User: The target is the Fe2OG dioxygenase domain of the PKHD-type hydroxylase Neut_0373 from Nitrosomonas eutropha, and the binder is a nanobody, numbered sequentially along its chain.
Target sequence: KIMPPFFNRYSGKTNHYGFHVDNAMRMLPDGVGYVRADVSATLFLSNPQTYDGGELVINDTFGQQSVKLQAGSMVIYPSSSVHQVTPVTHGERIACFMFIQS
Starting nanobody: QVQLQESGGGLVQAGGSLRLSCAASGSIVSESIMTWYRQAPGKQREWVATMDPGGQTIYASSVEGRFTLSRDNAKNTVYLQMNSLKPEDTAVYYCNLLRLLRGYWGQGTQVTVSS

Backbone model:
Amino acid sequence: KIMPPFFNRYSGKTNHYGFHVDNAMRMLPDGVGYVRADVSATLFLSNPQTYDGGELVINDTFGQQSVKLQAGSMVIYPSSSVHQVTPVTHGERIACFMFIQS
Amino acid sequence: QVQLQESGGGLVQAGGSLRLSCAASGSIVSESIMTWYRQAPGKQREWVATMDPGGQTIYASSVEGRFTLSRDNAKNTVYLQMNSLKPEDTAVYYCNLLRLLRGYWGQGTQVTVSS
Repeated sequence: KIMPPFFNRYSGKTNHYGFHVDNAMRMLPDGVGYVRADVSATLFLSNPQTYDGGELVINDTFGQQSVKLQAGSMVIYPSSSVHQVTPVTHGERIACFMFIQS
Repeated sequence: QVQLQESGGGLVQAGGSLRLSCAASGSIVSESIMTWYRQAPGKQREWVATMDPGGQTIYASSVEGRFTLSRDNAKNTVYLQMNSLKPEDTAVYYCNLLRLLRGYWGQGTQVTVSS
């Protein structure tokens, strides 16, 4: 099951809000229950040369990795690993974030 | 087999309009993330606009307010209405369909905007 995708636009000194997924559990929109997001994916829409910062930081048991890919590229990772997108200090970062429940 | 066919490109004077079409077969547009990209000679492919399965749209800053993404689910087709065209919009425009984490590309349609 794929949760509805979420577009993010970060630019300038603003838009430091990203997804924080501590335990891969999310409240359903109606507040009735929770859905487990097993896999996350980020589709990069902006070319990396057009903005500064905006790295997707993925934590795993062996450390922290920063990801900033070409427009049209997608990264797939366990939902429990994603903690933030770093601030965009110049330019504009556009990406599409997806949760996938297996 | 998924196939995408872009059409609607051509030569237009600055300030003019064109509507691009991307007709899909072998996959379902209304269940896909549909994206337009463009590539000018000697430049990297650039993102233009994206529509999610729910119909929400997002645009590159360089085209926002001038370009409009829409779709016709009965025809399994997505459209890019391009208004107030500028010479810098000159490029080959490509449609991309992403469904079930698989992406497919069309062959592109040329848009040329003369000054």
The binding changes and structures discussed here are computed by a model; none has been observed in an experiment. Round one combines Ile33Gly/Gln56Leu/Leu100Phe, one mutation in each CDR. What happens?

Expert: In the parent sequence, Ile33 packs against the target's Met98, while Gln56 and Leu100 only graze Phe7 and Ile2. The triple mutant underperforms in silico, so the parent sequence stays. None of the three new residues gets a reliable placement. Glycine has no side chain to cover Met98, which may contribute, but the three effects can't be separated.

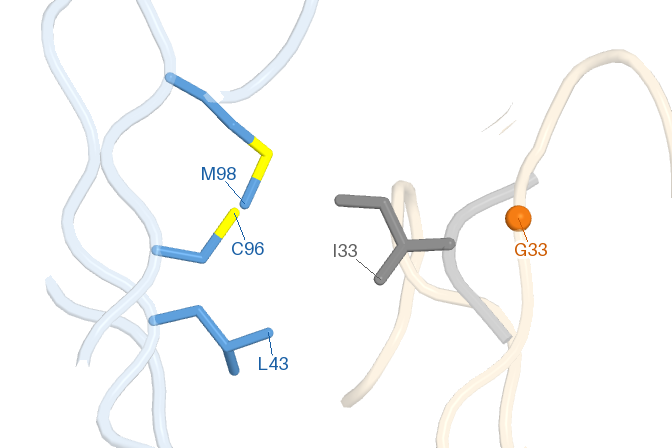
Close-up of Ile33Gly, with the old side chain in gray, the new one in orange and the target's Leu43, Cys96 and Met98 in blue. Dashes in these pictures mark polar contacts in a single prediction; some don't hold up in repeat predictions, and the text doesn't count them.

User: Round two is a single CDR2 mutation, Pro53Leu. What does Pro53 do beforehand?

Expert: It rests against the target's Pro5, a small contact between two compact, rigid residues. With leucine there, computed binding goes down, and the parent sequence is kept. The model can't place Leu53 with confidence. Leucine is greasy too, so lost hydrophobicity is an unlikely cause; its longer, more flexible side chain may simply suit Pro5 less well.

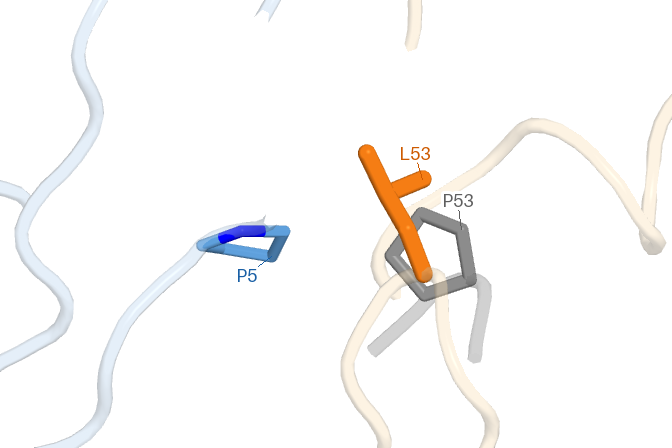
Close-up of Pro53Leu, laid onto the earlier design's pose, with the target's Pro5.

User: Round three turns to CDR3 with Leu101Asn. Leu101 touches the target's Met74 and Ile100. Can asparagine replace it?

Expert: Not according to the model: the mutant is a poorer predicted binder, and the parent sequence is unchanged. Asn101 has no dependable pose. The likely reason is polarity, since an amide gains little beside methionine and isoleucine side chains.

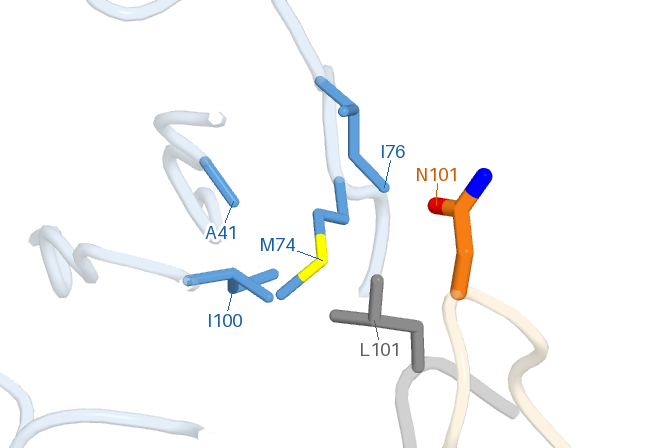
Close-up of Leu101Asn, with the target's Ala41, Met74, Ile76 and Ile100.

User: Round four keeps to CDR3 and pairs Leu100Tyr/Leu101Ala. One residue grows and its neighbor shrinks. How does that turn out?

Expert: Leu100 starts with only a glancing contact to the target's Ile2, and Leu101 with the Met74 and Ile100 packing. The modelled interface deteriorates, so the pair is not carried forward. Neither new side chain is placed confidently. Alanine is hydrophobic but short, so it probably fills less of the space near Met74 and Ile100. The tyrosine's share is unknown.

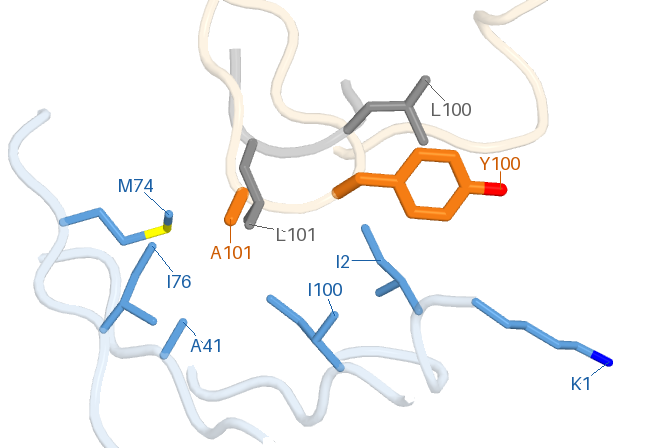
Close-up of Leu100Tyr/Leu101Ala, with the target's Ile2, Met74, Ile76 and Ile100.

User: Round five is Pro53Leu/Leu98Ile/Leu101Ser. Leu98, also in CDR3, packs against the target's Met74. Does this set do any better?

Expert: It underperforms the parent sequence in silico, and the parent stays. All three replacements lack a trustworthy pose. Serine is small and polar where leucine met Met74 and Ile100, a plausible cost, yet the result belongs to the whole set.

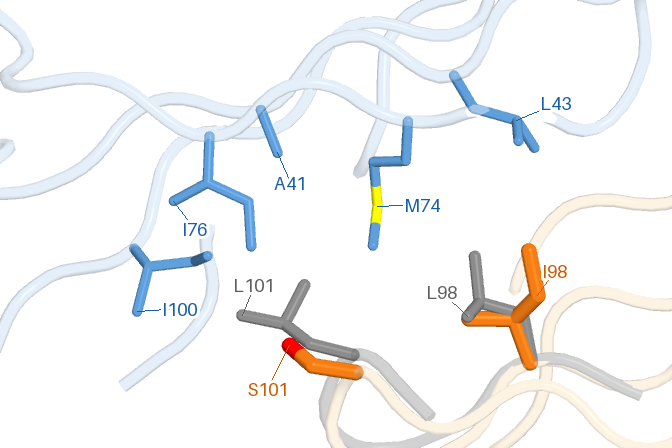
Close-up of Leu98Ile/Leu101Ser, laid onto the earlier design's pose, with the target's Leu43, Met74, Ile76 and Ile100.

User: Round six moves to CDR2 with Gly54Glu/Ile58His. Gly54 has no steady contact, and Ile58 packs on the target's Phe7 and Arg9. Is histidine tolerated?

Expert: The double mutant outperforms the parent sequence in silico and becomes the new parent. His58 keeps the Phe7 contact but gives up Arg9, and Glu54 just reaches Pro4. Elsewhere, the binder's Tyr37 gains Leu45 while Asp52 loses Phe7. An aromatic ring at 58 may suit Phe7, but the two mutations are never separated, so neither earns the credit.

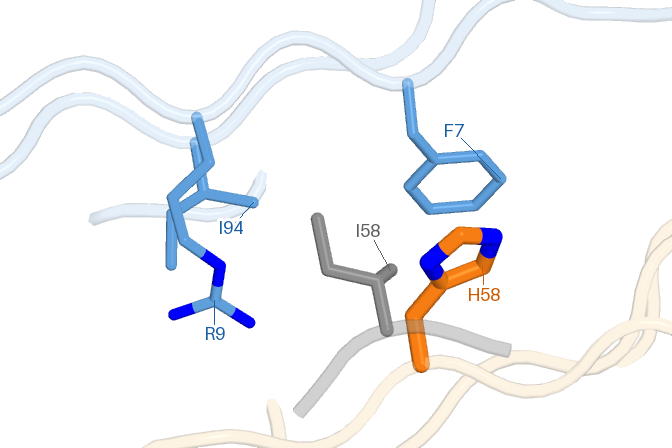
Close-up of Ile58His, with the target's Phe7, Arg9 and Ile94.

User: Round seven is Met34Ile in CDR1, at a residue with no steady target contact. Does it matter?

Expert: It does in the model: computed binding goes down, and the parent sequence holds. Ile34 doesn't touch the target either, but its neighbors shift. The binder's Trp47 picks up Phe7, and Thr50 loses it. Isoleucine's different shape may disturb the residues around it, though these contacts don't fully explain the drop.

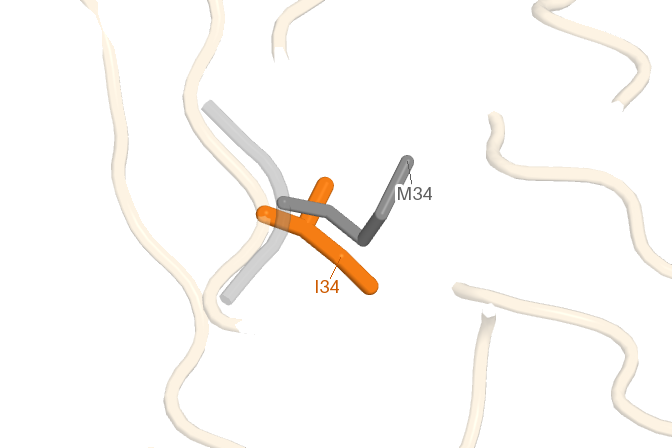
Close-up of Met34Ile, where no target residue is close enough to be drawn.

User: Round eight is Thr50Ile/His58Phe/Leu101Trp, all larger or greasier side chains. Thr50 and His58 both pack on the target's Phe7, and Leu101 now reaches Met74, Ile76 and Ile100. Does more bulk help?

Expert: This set is a much poorer predicted binder, and the parent sequence remains. No new side chain has a settled position. Tryptophan may be too large for the space leucine occupies, but with three mutations together the blame can't be assigned.

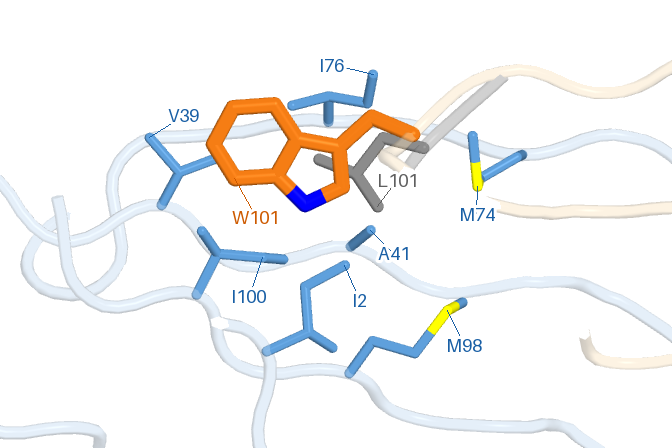
Close-up of Leu101Trp, laid onto the earlier design's pose, with the target's Met74, Ile76, Met98 and Ile100.

User: Round nine is Leu98Ile/Leu100Trp. Leu98 now packs on the target's Met74 and Met98, while Leu100 still only brushes Ile2. What changes?

Expert: The modelled interface deteriorates, and the parent sequence stays. Trp100 does pack more fully on Ile2, but Ile98 trades both methionines for Leu43, and the binder's Tyr37 loses Leu45. Isoleucine's branching may fit less well between the methionines; the extra Ile2 contact evidently doesn't compensate for the losses.

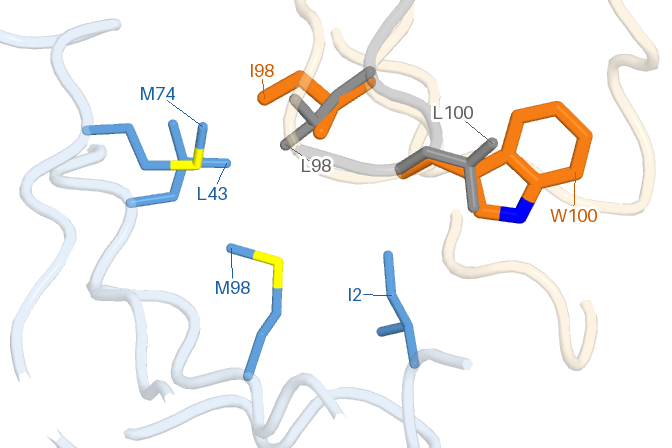
Close-up of Leu98Ile/Leu100Trp, with the target's Ile2, Leu43, Met74 and Met98.

User: Round ten isolates position 50 with Thr50Val. Valine is nearly the same size as threonine, so is this a quiet swap?

Expert: Far from it. Computed binding goes down sharply, and the parent sequence is retained. Thr50 packs on the target's Phe7, whereas Val50 has no confident placement. As size barely changes, the lost hydroxyl is the natural suspect, though the listed contacts show no hydrogen bond from it to the target.

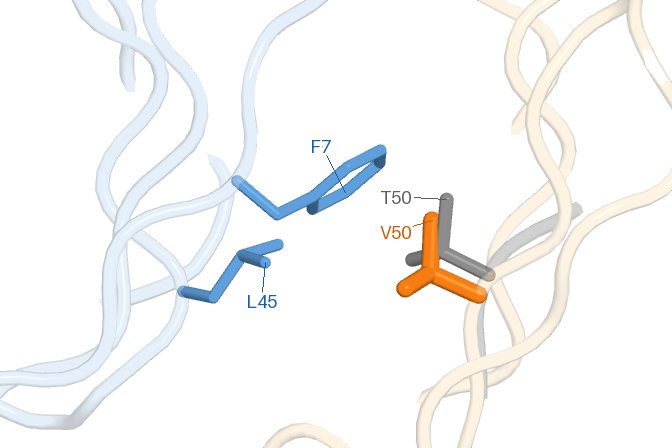
Close-up of Thr50Val, with the target's Phe7 and Leu45.

User: Round eleven is Leu98Asn, alone this time. Can a polar side chain work between Met74 and Met98?

Expert: The mutant underperforms in silico, leaving the parent sequence in place. Asn98 packs on the target's Leu43 instead of the methionines. Ile33 also gains Leu43, Trp47 gains Phe7, and Tyr37's side chain hydrogen-bonds to Gly72's backbone. Against that, Tyr37 no longer packs on Leu45 or Gly72, and Arg45's side chain loses its hydrogen bond to Ala71's backbone. A polar amide among hydrophobic residues is the probable weakness.

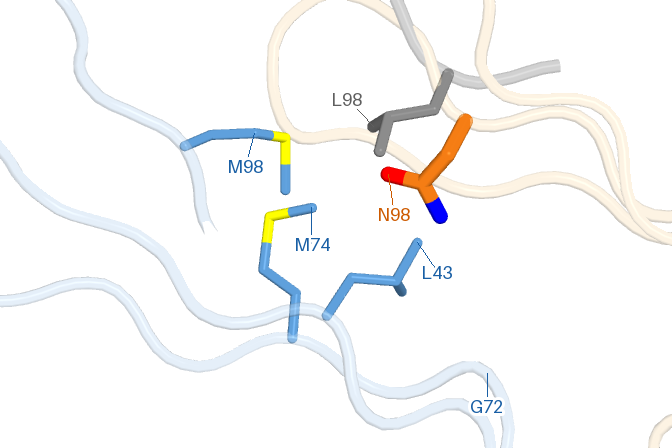
Close-up of Leu98Asn, with the target's Leu43, Gly72, Met74 and Met98.

User: Round twelve tries an aromatic at the same place, Leu98Tyr. Does a ring cover the methionines better?

Expert: The model says no, by a wide margin: this is a much poorer predicted binder, and the parent sequence stands. Tyr98 has no reliable pose in place of leucine's packing on Met74 and Met98. Its greater size, its hydroxyl or both may be unwelcome there.

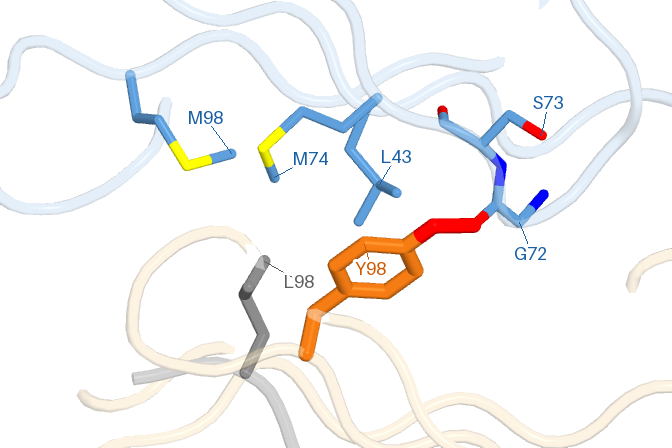
Close-up of Leu98Tyr, with the target's Leu43, Gly72, Met74 and Met98.

User: Round thirteen is Leu101His. The leucine packs on the target's Met74, Ile76 and Ile100. How does histidine fare?

Expert: It falls well below the parent sequence in silico and is dropped. His101 can't be placed with confidence. Histidine's polar ring is probably a poor partner for this hydrophobic patch.

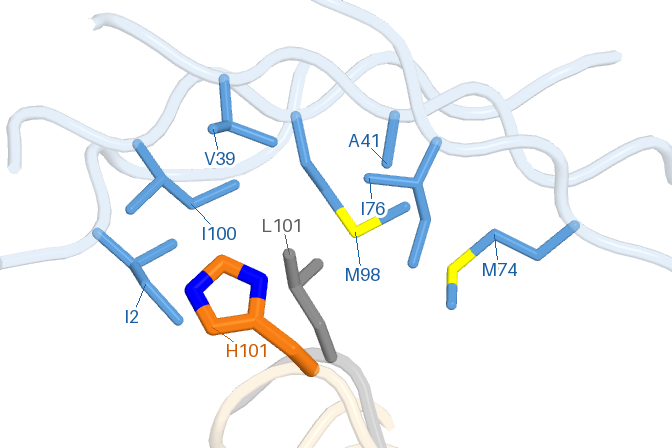
Close-up of Leu101His, laid onto the earlier design's pose, with the target's Met74, Ile76, Met98 and Ile100.

User: Round fourteen is Gly103Gln, near the end of CDR3, where glycine has no steady contact. What can glutamine add?

Expert: The modelled interface improves, and this mutant becomes the parent sequence. Gln103's side chain forms a hydrogen bond to the backbone of the target's Gly72. The binder's Gln44 also packs on Asn47, and Leu100 now packs properly on Ile2. As the only mutation, Gly103Gln accounts for the gain, most likely through that new polar contact.

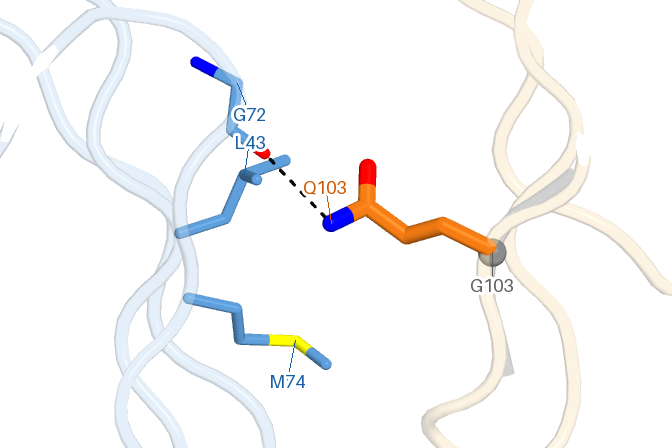
Close-up of Gly103Gln, with the target's Leu43, Gly72 and Met74.

User: Round fifteen is Ile33Leu/His58Phe/Leu100Asn, one mutation per CDR. Ile33 packs on the target's Pro5 and Met98, His58 on Phe7 and Leu100 on Ile2. Does the set hold up?

Expert: It is a better predicted binder and takes over as the parent sequence. Leu33 keeps Pro5 but lets go of Met98, Phe58 stays on Phe7, and Asn100 stays on Ile2. Phenylalanine against phenylalanine is a sensible aromatic pairing, but the contacts don't reveal which mutation drives the gain.

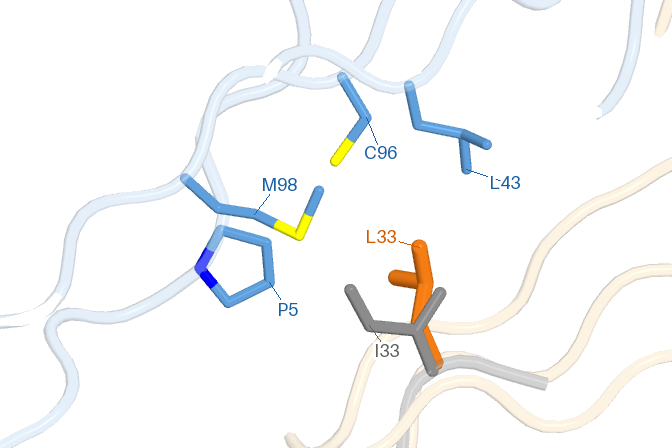
Close-up of Ile33Leu, with the target's Pro5, Leu43, Cys96 and Met98.

User: Round sixteen is Gln56Glu in CDR2. Gln56 has no steady contact now. Does a negative charge matter?

Expert: Hardly: computed binding stays about level, and the parent sequence is kept. Glu56 has no steady target contact either, which fits a side chain that contributes little to the interface.

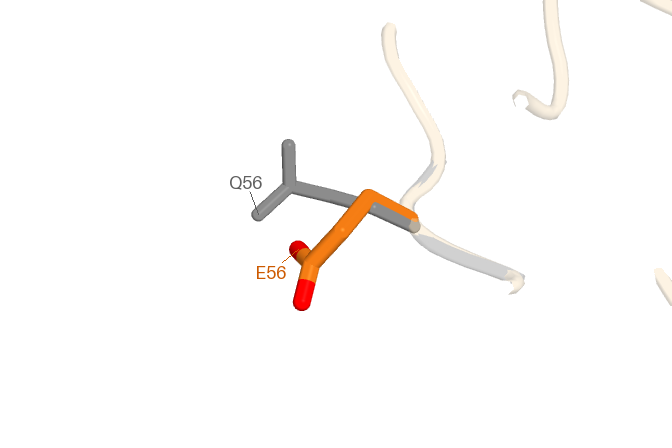
Close-up of Gln56Glu, where no target residue is close enough to be drawn.

User: Which design is best overall, and how does it compare with the start?

Expert: The best is the round fifteen design, which combines the mutations from rounds six, fourteen and fifteen, with position 58 ending as phenylalanine. It far outperforms the starting nanobody in silico, though its modelled interface earns only moderate confidence.
Final sequence: QVQLQESGGGLVQAGGSLRLSCAASGSIVSESLMTWYRQAPGKQREWVATMDPEGQTFYASSVEGRFTLSRDNAKNTVYLQMNSLKPEDTAVYYCNLLRNLRQYWGQGTQVTVSS

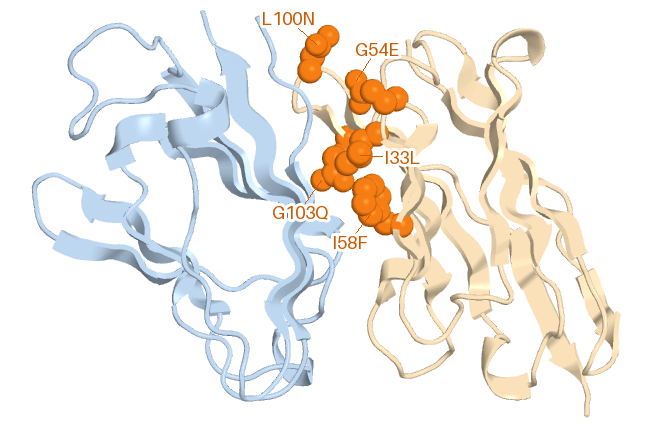
The whole final complex, with the target in pale blue, the binder in pale orange and the side chains that differ from the start as orange spheres.

User: So what does this target want from a binder?

Expert: The predictions favor a hydrophobic CDR3 center. Leu98 covers the target's Leu43, Met74 and Met98, and Leu101 covers Ile76, Met98 and Ile100. Keep both as leucine: asparagine or tyrosine alone at 98, and asparagine or histidine alone at 101, all lower computed binding. Isoleucine at 98 and alanine, serine or tryptophan at 101 appear only in losing combinations, so the case against them is weaker.

Around the target's Phe7 and Pro5, keep Thr50 and Pro53; even valine at 50 is costly. An aromatic at 58 looks favorable, since histidine and then phenylalanine arrive in improved sets, but phenylalanine also appears in a losing one. Leucine at 33 and asparagine at 100 are likewise supported only as part of a set.

At the edge, a side chain that can hydrogen-bond to Gly72's backbone is worth having, and Gln103 is the clearest single gain. The framework residues Tyr37, Gln44, Arg45 and Trp47 also contact the target, but no mutation tests them, so leaving them alone is the cautious choice. Met34 deserves the same care despite lacking a target contact, while position 56 tolerates glutamate and offers little to gain. Above all, avoid putting polar groups or excess bulk against the methionine and isoleucine patch.